# Reshaping a minibinder against a DUF6922 domain

The binder covers a mostly helical surface of a DUF6922 domain-containing protein from Mucilaginibacter, where hydrophobic side chains lie beside basic residues and a short loop. The binder itself is a helical miniprotein of 88 residues.

Target sequence: MDKPILSKQAFWDVDMDSIDYEKNALFVMESVINSGSLEDFRSIKRFYGDKKIAKTIINTKELGPKEVNFCCHVFKLKLQDFIYPIKKHSPALSADYYGA

Starting binder: MSKKEKIEDILDSMFFELGRAAGDEEARQKILEKAADKLASIFGGNPELKKEILEKLVDVMKIYDSVDPENAAEEYKKFVKDLLDQIN

This is the structural model for those sequences.
């Protein structure tokens, strides 16, 4: 209740007891979306709520195109809602999925 | 939880797991099959319905992986709407 229940998967090199989960919300969300488990993702949805995640994650500089697309679907955001430029195409998205 | 919310949760979990399984086609197939099974259960769970849903999920995954995120979002919304319409 006071903290999200998170594994060390995305936080192996972090003192998780020292995190201020309100002040560092963007960092926590980015870490889970980039590297966390499914259970970590469910935990941040329960702790922060979808509305707070949507309003916070649009400030990211740390998500790639696939992670941004994921957030747009899950949190009903548009690409233009993101404050910082994000590449529309990555070599991985263009090459891997058309050639795989 | 509404049926729409259940469907969205299943799909969100599926896409999250697919992102972790990049390059592992066996794991990606298991992820799609798990999602299809859960979706089919919402509608009564027969094996033919699961097969139809799985075929559609493969198509949605390919569009999601495309370089056109807005088209992917539109196809996702259409897929969810079509599922909801089938339960009415």
């Amino acid at each position: 209740m006071d903290k999200p229940i998170l594994s060390k998967q995305a936080f192996w090199d972090v003192d998780m007891d020292s995190i201020d989960y309100e002040k560092n919300a963007l960092f926590v969300m980015e870490s889970v979306i980039n590297s966390g488990s499914l259970e970590d993702f469910r935990s941040i949805k329960r702790f922060y709520g979808d509305k707070k995640i949507a309003k916070t994650i649009i400030n990211t500089k740390e998500l790639g195109p696939k992670e941004v697309n994921f957030c747009c679907h899950v949190f009903k955001l548009k690409l233009q809602d993101f404050i910082y430029p994000i590449k529309k195409h990555s070599p991985a998205l263009s090459a891997d999925y058309y050639g795989a | 939880m509404s049926k729409k919310e259940k469907i969205e949760d299943i799909l969100d979990s599926m896409f999250f797991e697919l992102g972790r399984a990049a390059g592992d086609e066996e794991a990606r197939q298991k992820i799609l099959e798990k999602a299809a099974d859960k979706l089919a259960s919402i509608f009564g769970g027969n094996p033919e319905l699961k097969k139809e849903i799985l075929e559609k999920l493969v198509d949605v995954m390919k569009i999601y992986d495309s370089v056109d995120p807005e088209n992917a979002a539109e196809e996702y919304k259409k897929f969810v709407k079509d599922l909801l319409d089938q339960i009415n």

All structures and outcomes here come from computational prediction, and none has been tested experimentally. Each trial alters the binder and is compared with the parent sequence, meaning the best design so far.

## Trial 1: position 19

The change is glycine 19 to leucine, in the binder's first helix, where glycine makes no lasting contact with the target.

The modelled interface improves greatly, and this design becomes the parent sequence. Leu19 rests against the target's Lys66, Glu67 and Phe70, probably filling space that glycine leaves empty. The gain comes despite the loss of a salt bridge from binder Glu8 to target Lys76 and a hydrogen bond from binder Tyr64 to the target's Lys66 backbone.

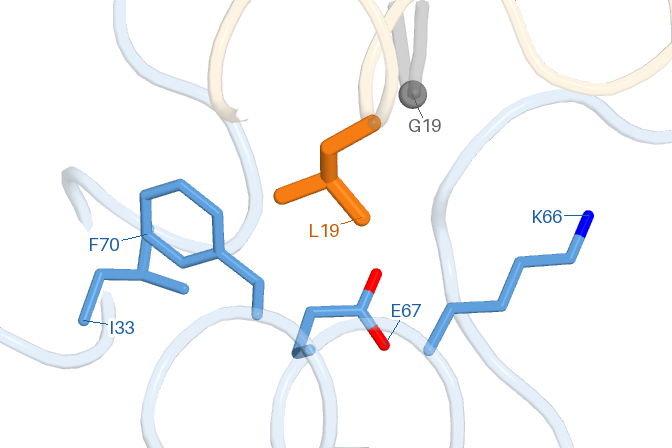
Glycine 19 to leucine, with the old residue in gray, the new one in orange, and target Ile33, Lys66, Glu67 and Phe70 in blue. Only one of the repeated predictions is pictured each time, with dashes for its possible hydrogen bonds; the text counts only contacts that most of the models share.

## Trial 2: positions 15 and 70

This trial pairs phenylalanine 15 to isoleucine with glutamate 70 to aspartate. Phe15, in the first helix, lies against the target's Phe70 and His73, while the binder's Glu70, in the fourth, grazes Leu79.

The variant is expected to be a weaker binder and is dropped. Ile15 keeps both partners, and Asp70 meets the target's Lys78 and Leu79, hydrogen bonding to the latter's backbone. Isoleucine may fit aromatic neighbors less well than a ring does, but either change could be responsible.

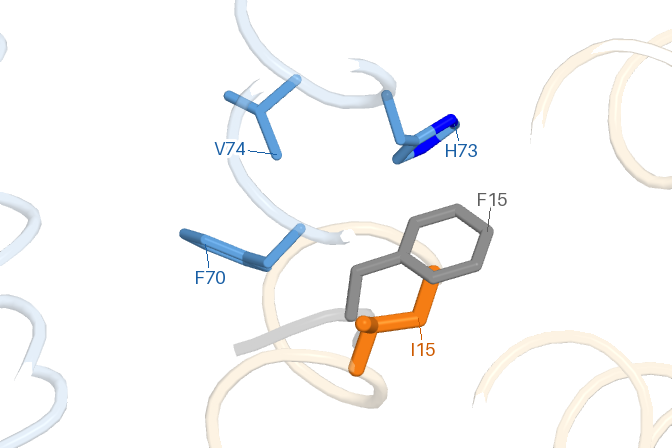
Phenylalanine 15 to isoleucine, beside target Phe70, His73 and Val74.

## Trial 3: position 16

Next comes phenylalanine 16 to methionine. This first-helix ring sits among the target's Ser37, Leu38, Phe41 and Phe70.

The modelled interface deteriorates, so Phe16 stays. Methionine reaches the three hydrophobic partners but loses Ser37. A slim, flexible chain probably fills this site less completely than a flat ring.

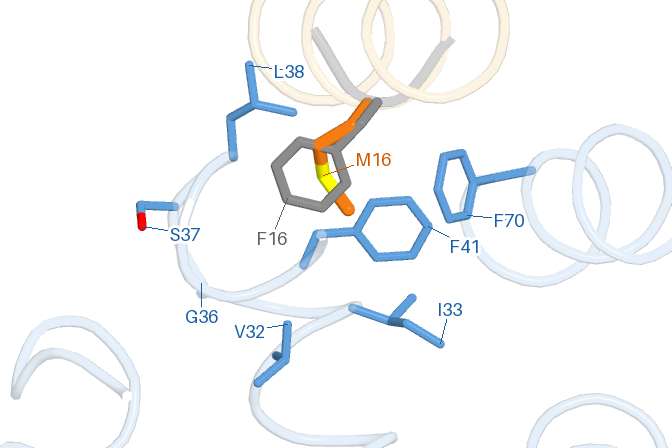
Phenylalanine 16 to methionine, amid target Ser37, Leu38, Phe41 and Phe70.

## Trial 4: positions 16 and 17

Phenylalanine 16 to methionine returns, joined by glutamate 17 to aspartate. In the parent sequence, both residues touch the target's Leu38.

This design is expected to be a much weaker binder and is discarded. Met16 makes the same contacts as before, while Asp17 hardly reaches Leu38. Since methionine alone costs less, shortening residue 17 seems to add to the damage, perhaps by removing a methylene that covers the leucine.

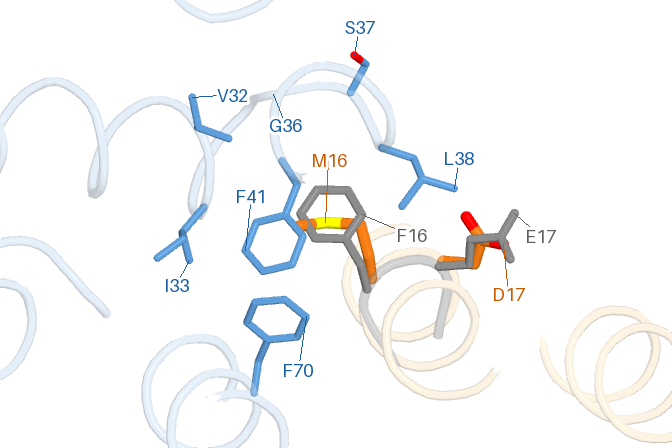
Phenylalanine 16 to methionine and glutamate 17 to aspartate, near target Ser37, Leu38, Phe41 and Phe70.

## Trial 5: positions 19 and 73

The changes are leucine 19 to lysine and alanine 73 to asparagine. Leu19 contacts the target's Lys66, Glu67 and Phe70, and Ala73, in the fourth helix, has a backbone hydrogen bond with the target's His73.

The modelled interface deteriorates, and neither change is kept. Lys19 retains Glu67 and Phe70 and hydrogen bonds to the backbone of target Ile33, but loses Lys66. Asn73 only brushes the target's Cys72, His73 and Leu77. Either a charge in a partly nonpolar site or the lost bond to His73 could explain the decline.

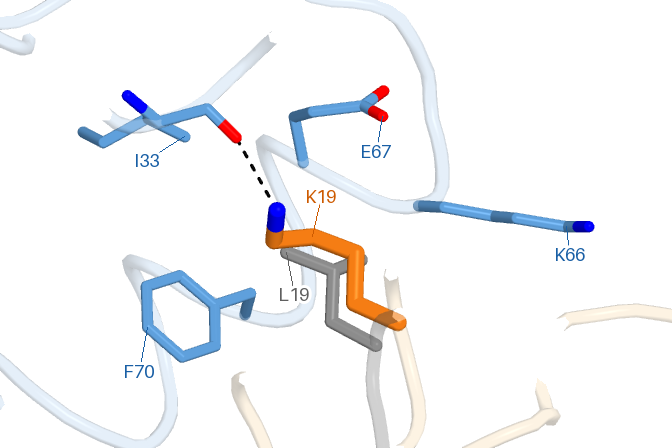
Leucine 19 to lysine, with target Ile33, Lys66, Glu67 and Phe70.

## Trial 6: positions 12 and 20

Two first-helix changes come together: aspartate 12 to tyrosine and arginine 20 to lysine. Asp12 forms a salt bridge with the target's Lys45, touches Val74 and lies near the like-charged Asp50. Arg20 hydrogen bonds to the target backbone at Val32, Ile33 and Gly36, and leans on Ser35.

A weaker binder is expected, so the parent sequence stands. Tyr12 trades the salt bridge for packing against the target's Phe41, Arg42, Lys45 and Val74. Lys20 bonds only to the Ile33 and Asn34 backbone. Its single amine probably cannot replace arginine's broad array of hydrogen bond donors, though tyrosine may share the blame.

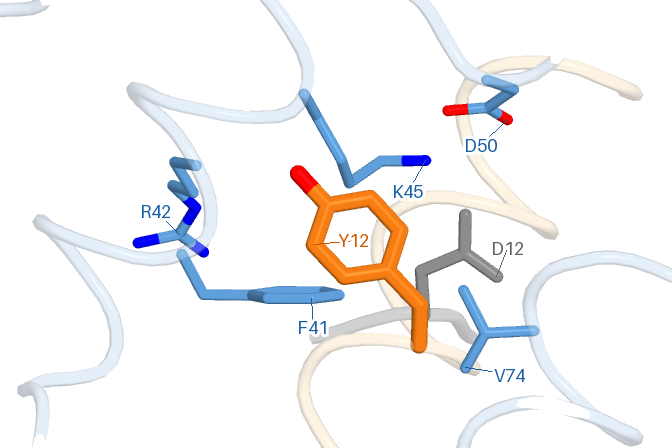
Aspartate 12 to tyrosine, near target Phe41, Arg42, Lys45, Asp50 and Val74.

## Trial 7: positions 12 and 20

Here the changes are aspartate 12 to glutamate and arginine 20 to serine. Again, the old residues engage the target's Lys45 and the backbone around Ile33, respectively.

The modelled interface deteriorates, and both are rejected. Glu12 preserves the salt bridge and touches the target's Phe41 and Val74, whereas Ser20 has no stable partner. Losing the arginine is the likelier cause, although it is not tested alone.

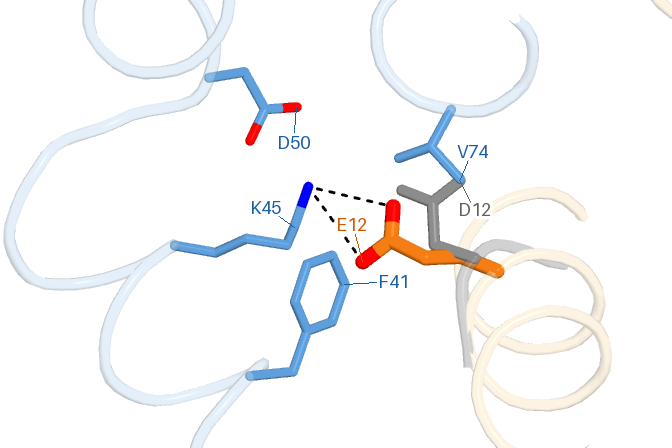
Aspartate 12 to glutamate, near target Phe41, Lys45, Asp50 and Val74.

## Trial 8: position 77

This trial takes lysine 77 to arginine, at a fourth-helix position with no persistent target contact.

The modelled interface is essentially unchanged, and Lys77 remains. Arginine merely skims the target's Lys76, so it is probably too peripheral to matter.

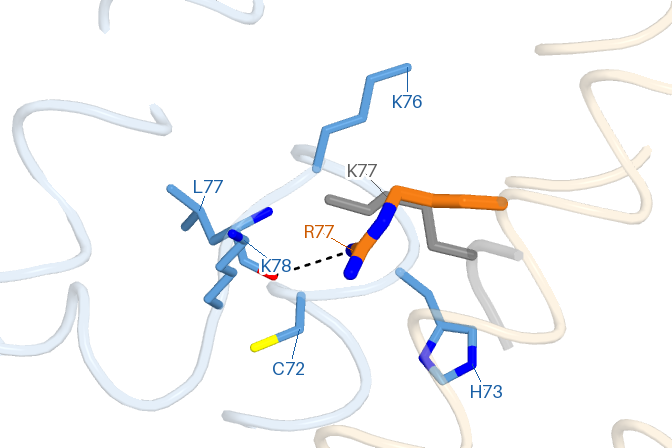
Lysine 77 to arginine, with target His73, Lys76 and Lys78.

## Trial 9: position 64

In the third helix, the change is tyrosine 64 to histidine. The tyrosine rests on the target's Asn69.

The variant is expected to bind about as well as the parent sequence and is not adopted. His64 touches the target's Phe70 and has a backbone hydrogen bond with Asn69. The site appears to accept more than one kind of ring.

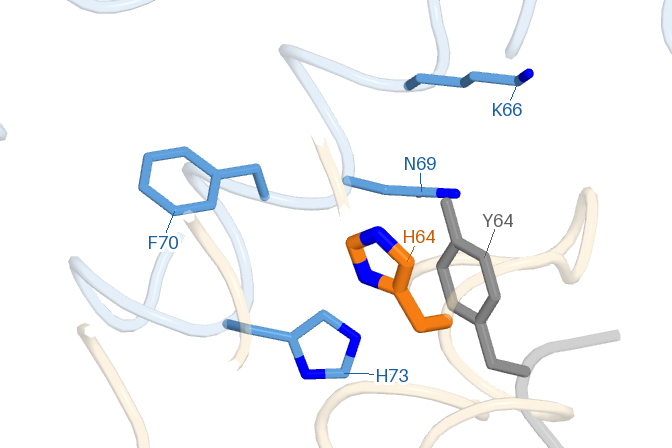
Tyrosine 64 to histidine, beside target Lys66, Asn69, Phe70 and His73.

## Trial 10: positions 69 and 74

Proline 69 to arginine accompanies glutamate 74 to glutamine, both in the fourth helix. Pro69 grazes the target's Asn69, and Glu74 has no regular partner.

The modelled interface holds level, leaving the parent sequence in place. Arg69 also just grazes Asn69 and Gln74 stays free, which may explain why the added positive charge makes little difference.

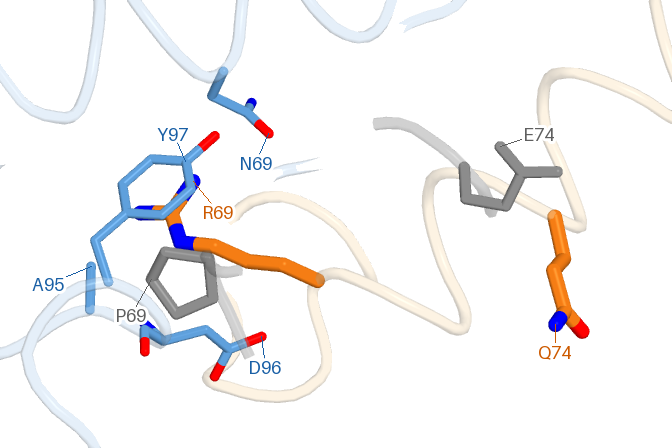
Proline 69 to arginine and glutamate 74 to glutamine, with the old binder overlaid on the new pose near target Asn69, Ala95, Asp96 and Tyr97.

## Trial 11: positions 19 and 74

The changes are leucine 19 to phenylalanine and glutamate 74 to alanine. Leu19 lies on the target's Lys66, Glu67 and Phe70, while Glu74 makes no consistent contact.

Expected binding is about the same, and neither is carried forward. Phe19 keeps leucine's partners and adds the target's Ile33, and Ala74 remains unengaged. Elsewhere, the binder gains packing at target Lys45 and Lys78, but its Ser13 loses a hydrogen bond to Arg42. Position 19 seems to have room for a larger hydrophobic group, with no clear benefit.

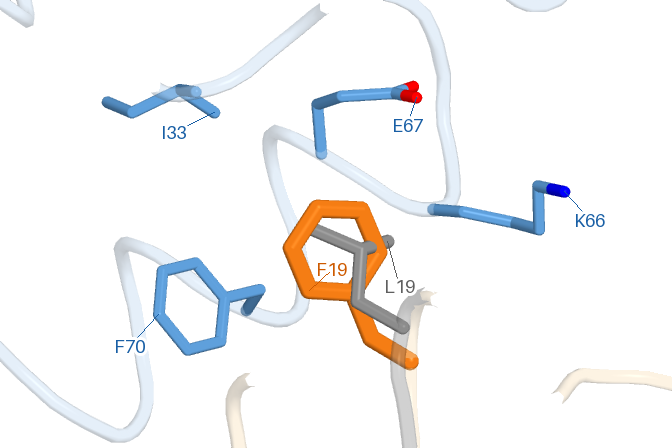
Leucine 19 to phenylalanine, against target Ile33, Lys66, Glu67 and Phe70.

## Trial 12: positions 64 and 72

This trial combines tyrosine 64 to phenylalanine with alanine 72 to glycine. Tyr64 sits against the target's Asn69, which Ala72, in the fourth helix, touches only lightly.

The design is expected to be a stronger binder and becomes the parent sequence. Phe64 contacts the target's Phe70 and His73 and has a backbone hydrogen bond with Asn69, while Gly72 brushes His73. Binder Phe15 also gains target Val74, and binder Val67 gains Lys66 and Asn69. Removing a hydroxyl and a methyl may let the surfaces settle closer, but the two contributions cannot be separated.

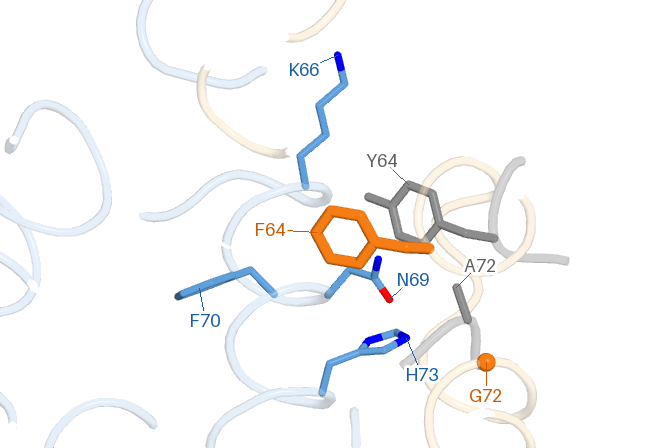
Tyrosine 64 to phenylalanine and alanine 72 to glycine, near target Lys66, Asn69, Phe70 and His73.

## Trial 13: positions 17 and 76

Glutamate 17 to aspartate is now paired with tyrosine 76 to phenylalanine. Glu17 covers the target's Leu38, and Tyr76, in the fourth helix, meets His73.

The modelled interface deteriorates, so the pair is set aside. Phe76 keeps its histidine contact, but Asp17 scarcely touches Leu38, and binder Phe16 loses target Gly36. Together with trial 4, this points toward the shorter acid, without clearing Phe76.

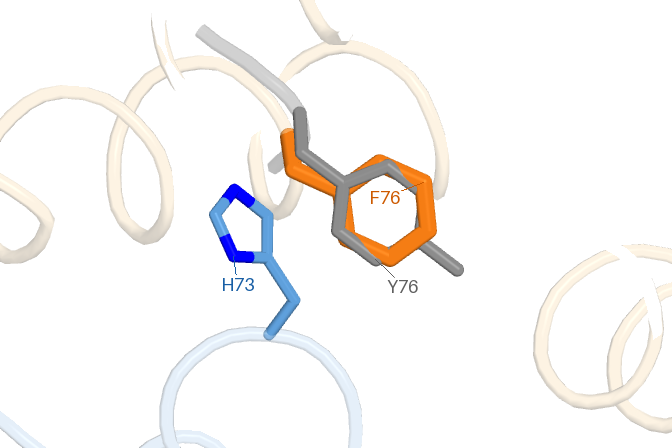
Tyrosine 76 to phenylalanine, beside target His73.

## Trial 14: positions 12 and 13

The changes are aspartate 12 to alanine and serine 13 to aspartate. Asp12 pairs with the target's Lys45 and touches Val74, close to Asp50. Ser13 lies on the target's Leu38 and hydrogen bonds to Arg42.

The modelled interface improves, and both enter the parent sequence. Ala12 nestles against Phe41 and Val74, while Asp13 keeps Leu38 and forms salt bridges with both Arg42 and Lys45. Binder Glu8 also regains its bridge to target Lys76. Moving the acid one position along probably serves the basic residues better and eases repulsion from Asp50, though only the pair is tested.

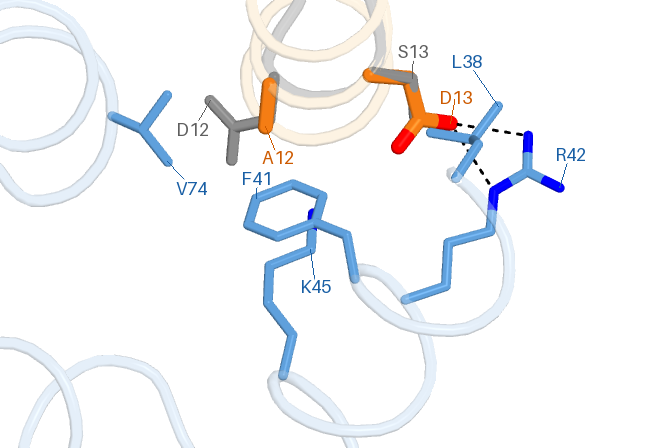
Aspartate 12 to alanine and serine 13 to aspartate, facing target Leu38, Phe41, Arg42, Lys45 and Val74.

## Trial 15: positions 19 and 67

Leucine 19 to alanine comes with valine 67 to glycine. Leu19 touches the target's Lys66 and Phe70, and Val67, in a binder loop, touches Pro65, Lys66 and Asn69.

The result is expected to be a weaker binder and is not kept. Ala19 only grazes the target's Tyr98, and Gly67 only Asn69. Both give up packing, so either could account for the loss.

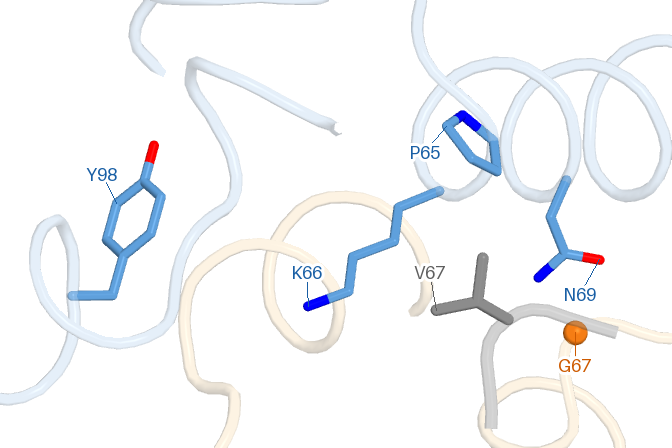
Valine 67 to glycine, accompanying the change at position 19, near target Pro65, Lys66, Asn69 and Tyr98.

## Trial 16: position 67

Valine 67 to glycine is tried alone, at the loop position that meets the target's Pro65, Lys66 and Asn69.

The modelled interface fares about the same, and Val67 is retained. Glycine keeps just a glancing contact with Asn69, so the valine's packing appears dispensable. This suggests that Ala19 drives the decline in trial 15.

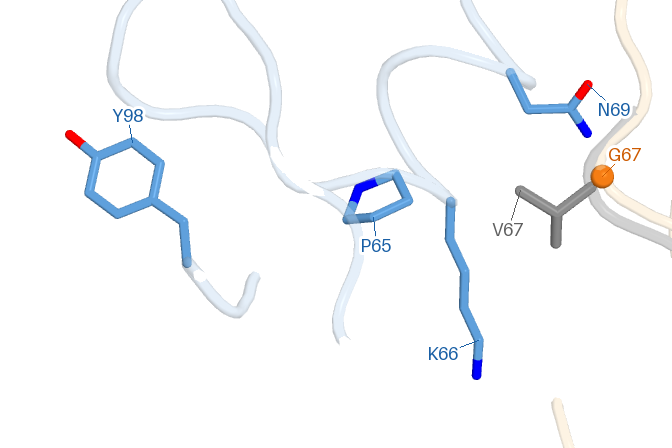
Valine 67 to glycine alone, near target Pro65, Lys66, Asn69 and Tyr98.

## What the predictions favor

The best design comes from trial 14 and carries Ala12, Asp13, Leu19, Phe64 and Gly72. Its interface is predicted with confidence, and it is expected to be a much stronger binder than the starting design.

Best sequence: MSKKEKIEDILADMFFELLRAAGDEEARQKILEKAADKLASIFGGNPELKKEILEKLVDVMKIFDSVDPENGAEEYKKFVKDLLDQIN

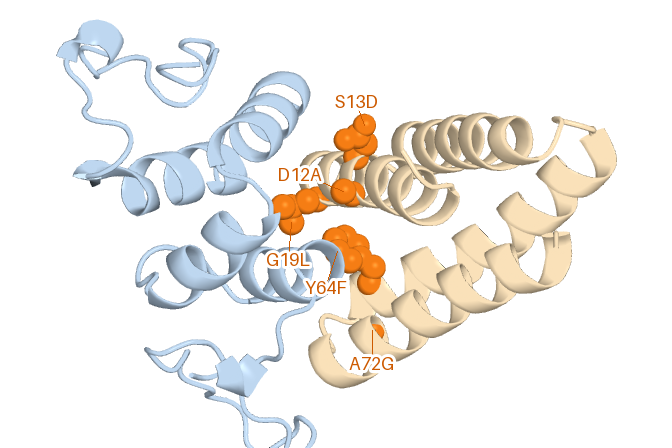
The whole final complex, with the target in pale blue, the binder in pale orange and the side chains that differ from the start as orange spheres.

The predictions favor a hydrophobic center around the target's Phe70, supplied mainly by the binder's first helix. Position 19 wants a sizable nonpolar side chain, either leucine or phenylalanine, and position 16 prefers phenylalanine to methionine. With less certainty, they favor Phe15, and Phe64 together with Gly72, near the target's His73.

Around that center, the favored arrangement has Arg20 bonding to the target backbone, Glu17 covering the target's Leu38, and a small Ala12 beside an acidic Asp13 that faces the target's Arg42 and Lys45. The changes tried at binder positions 69, 74 and 77, and glycine alone at 67, matter little. The predictions argue against shrinking residue 19, giving up the ring at 16 or shortening Glu17 and, on evidence from paired changes, against replacing Arg20 or placing lysine at 19.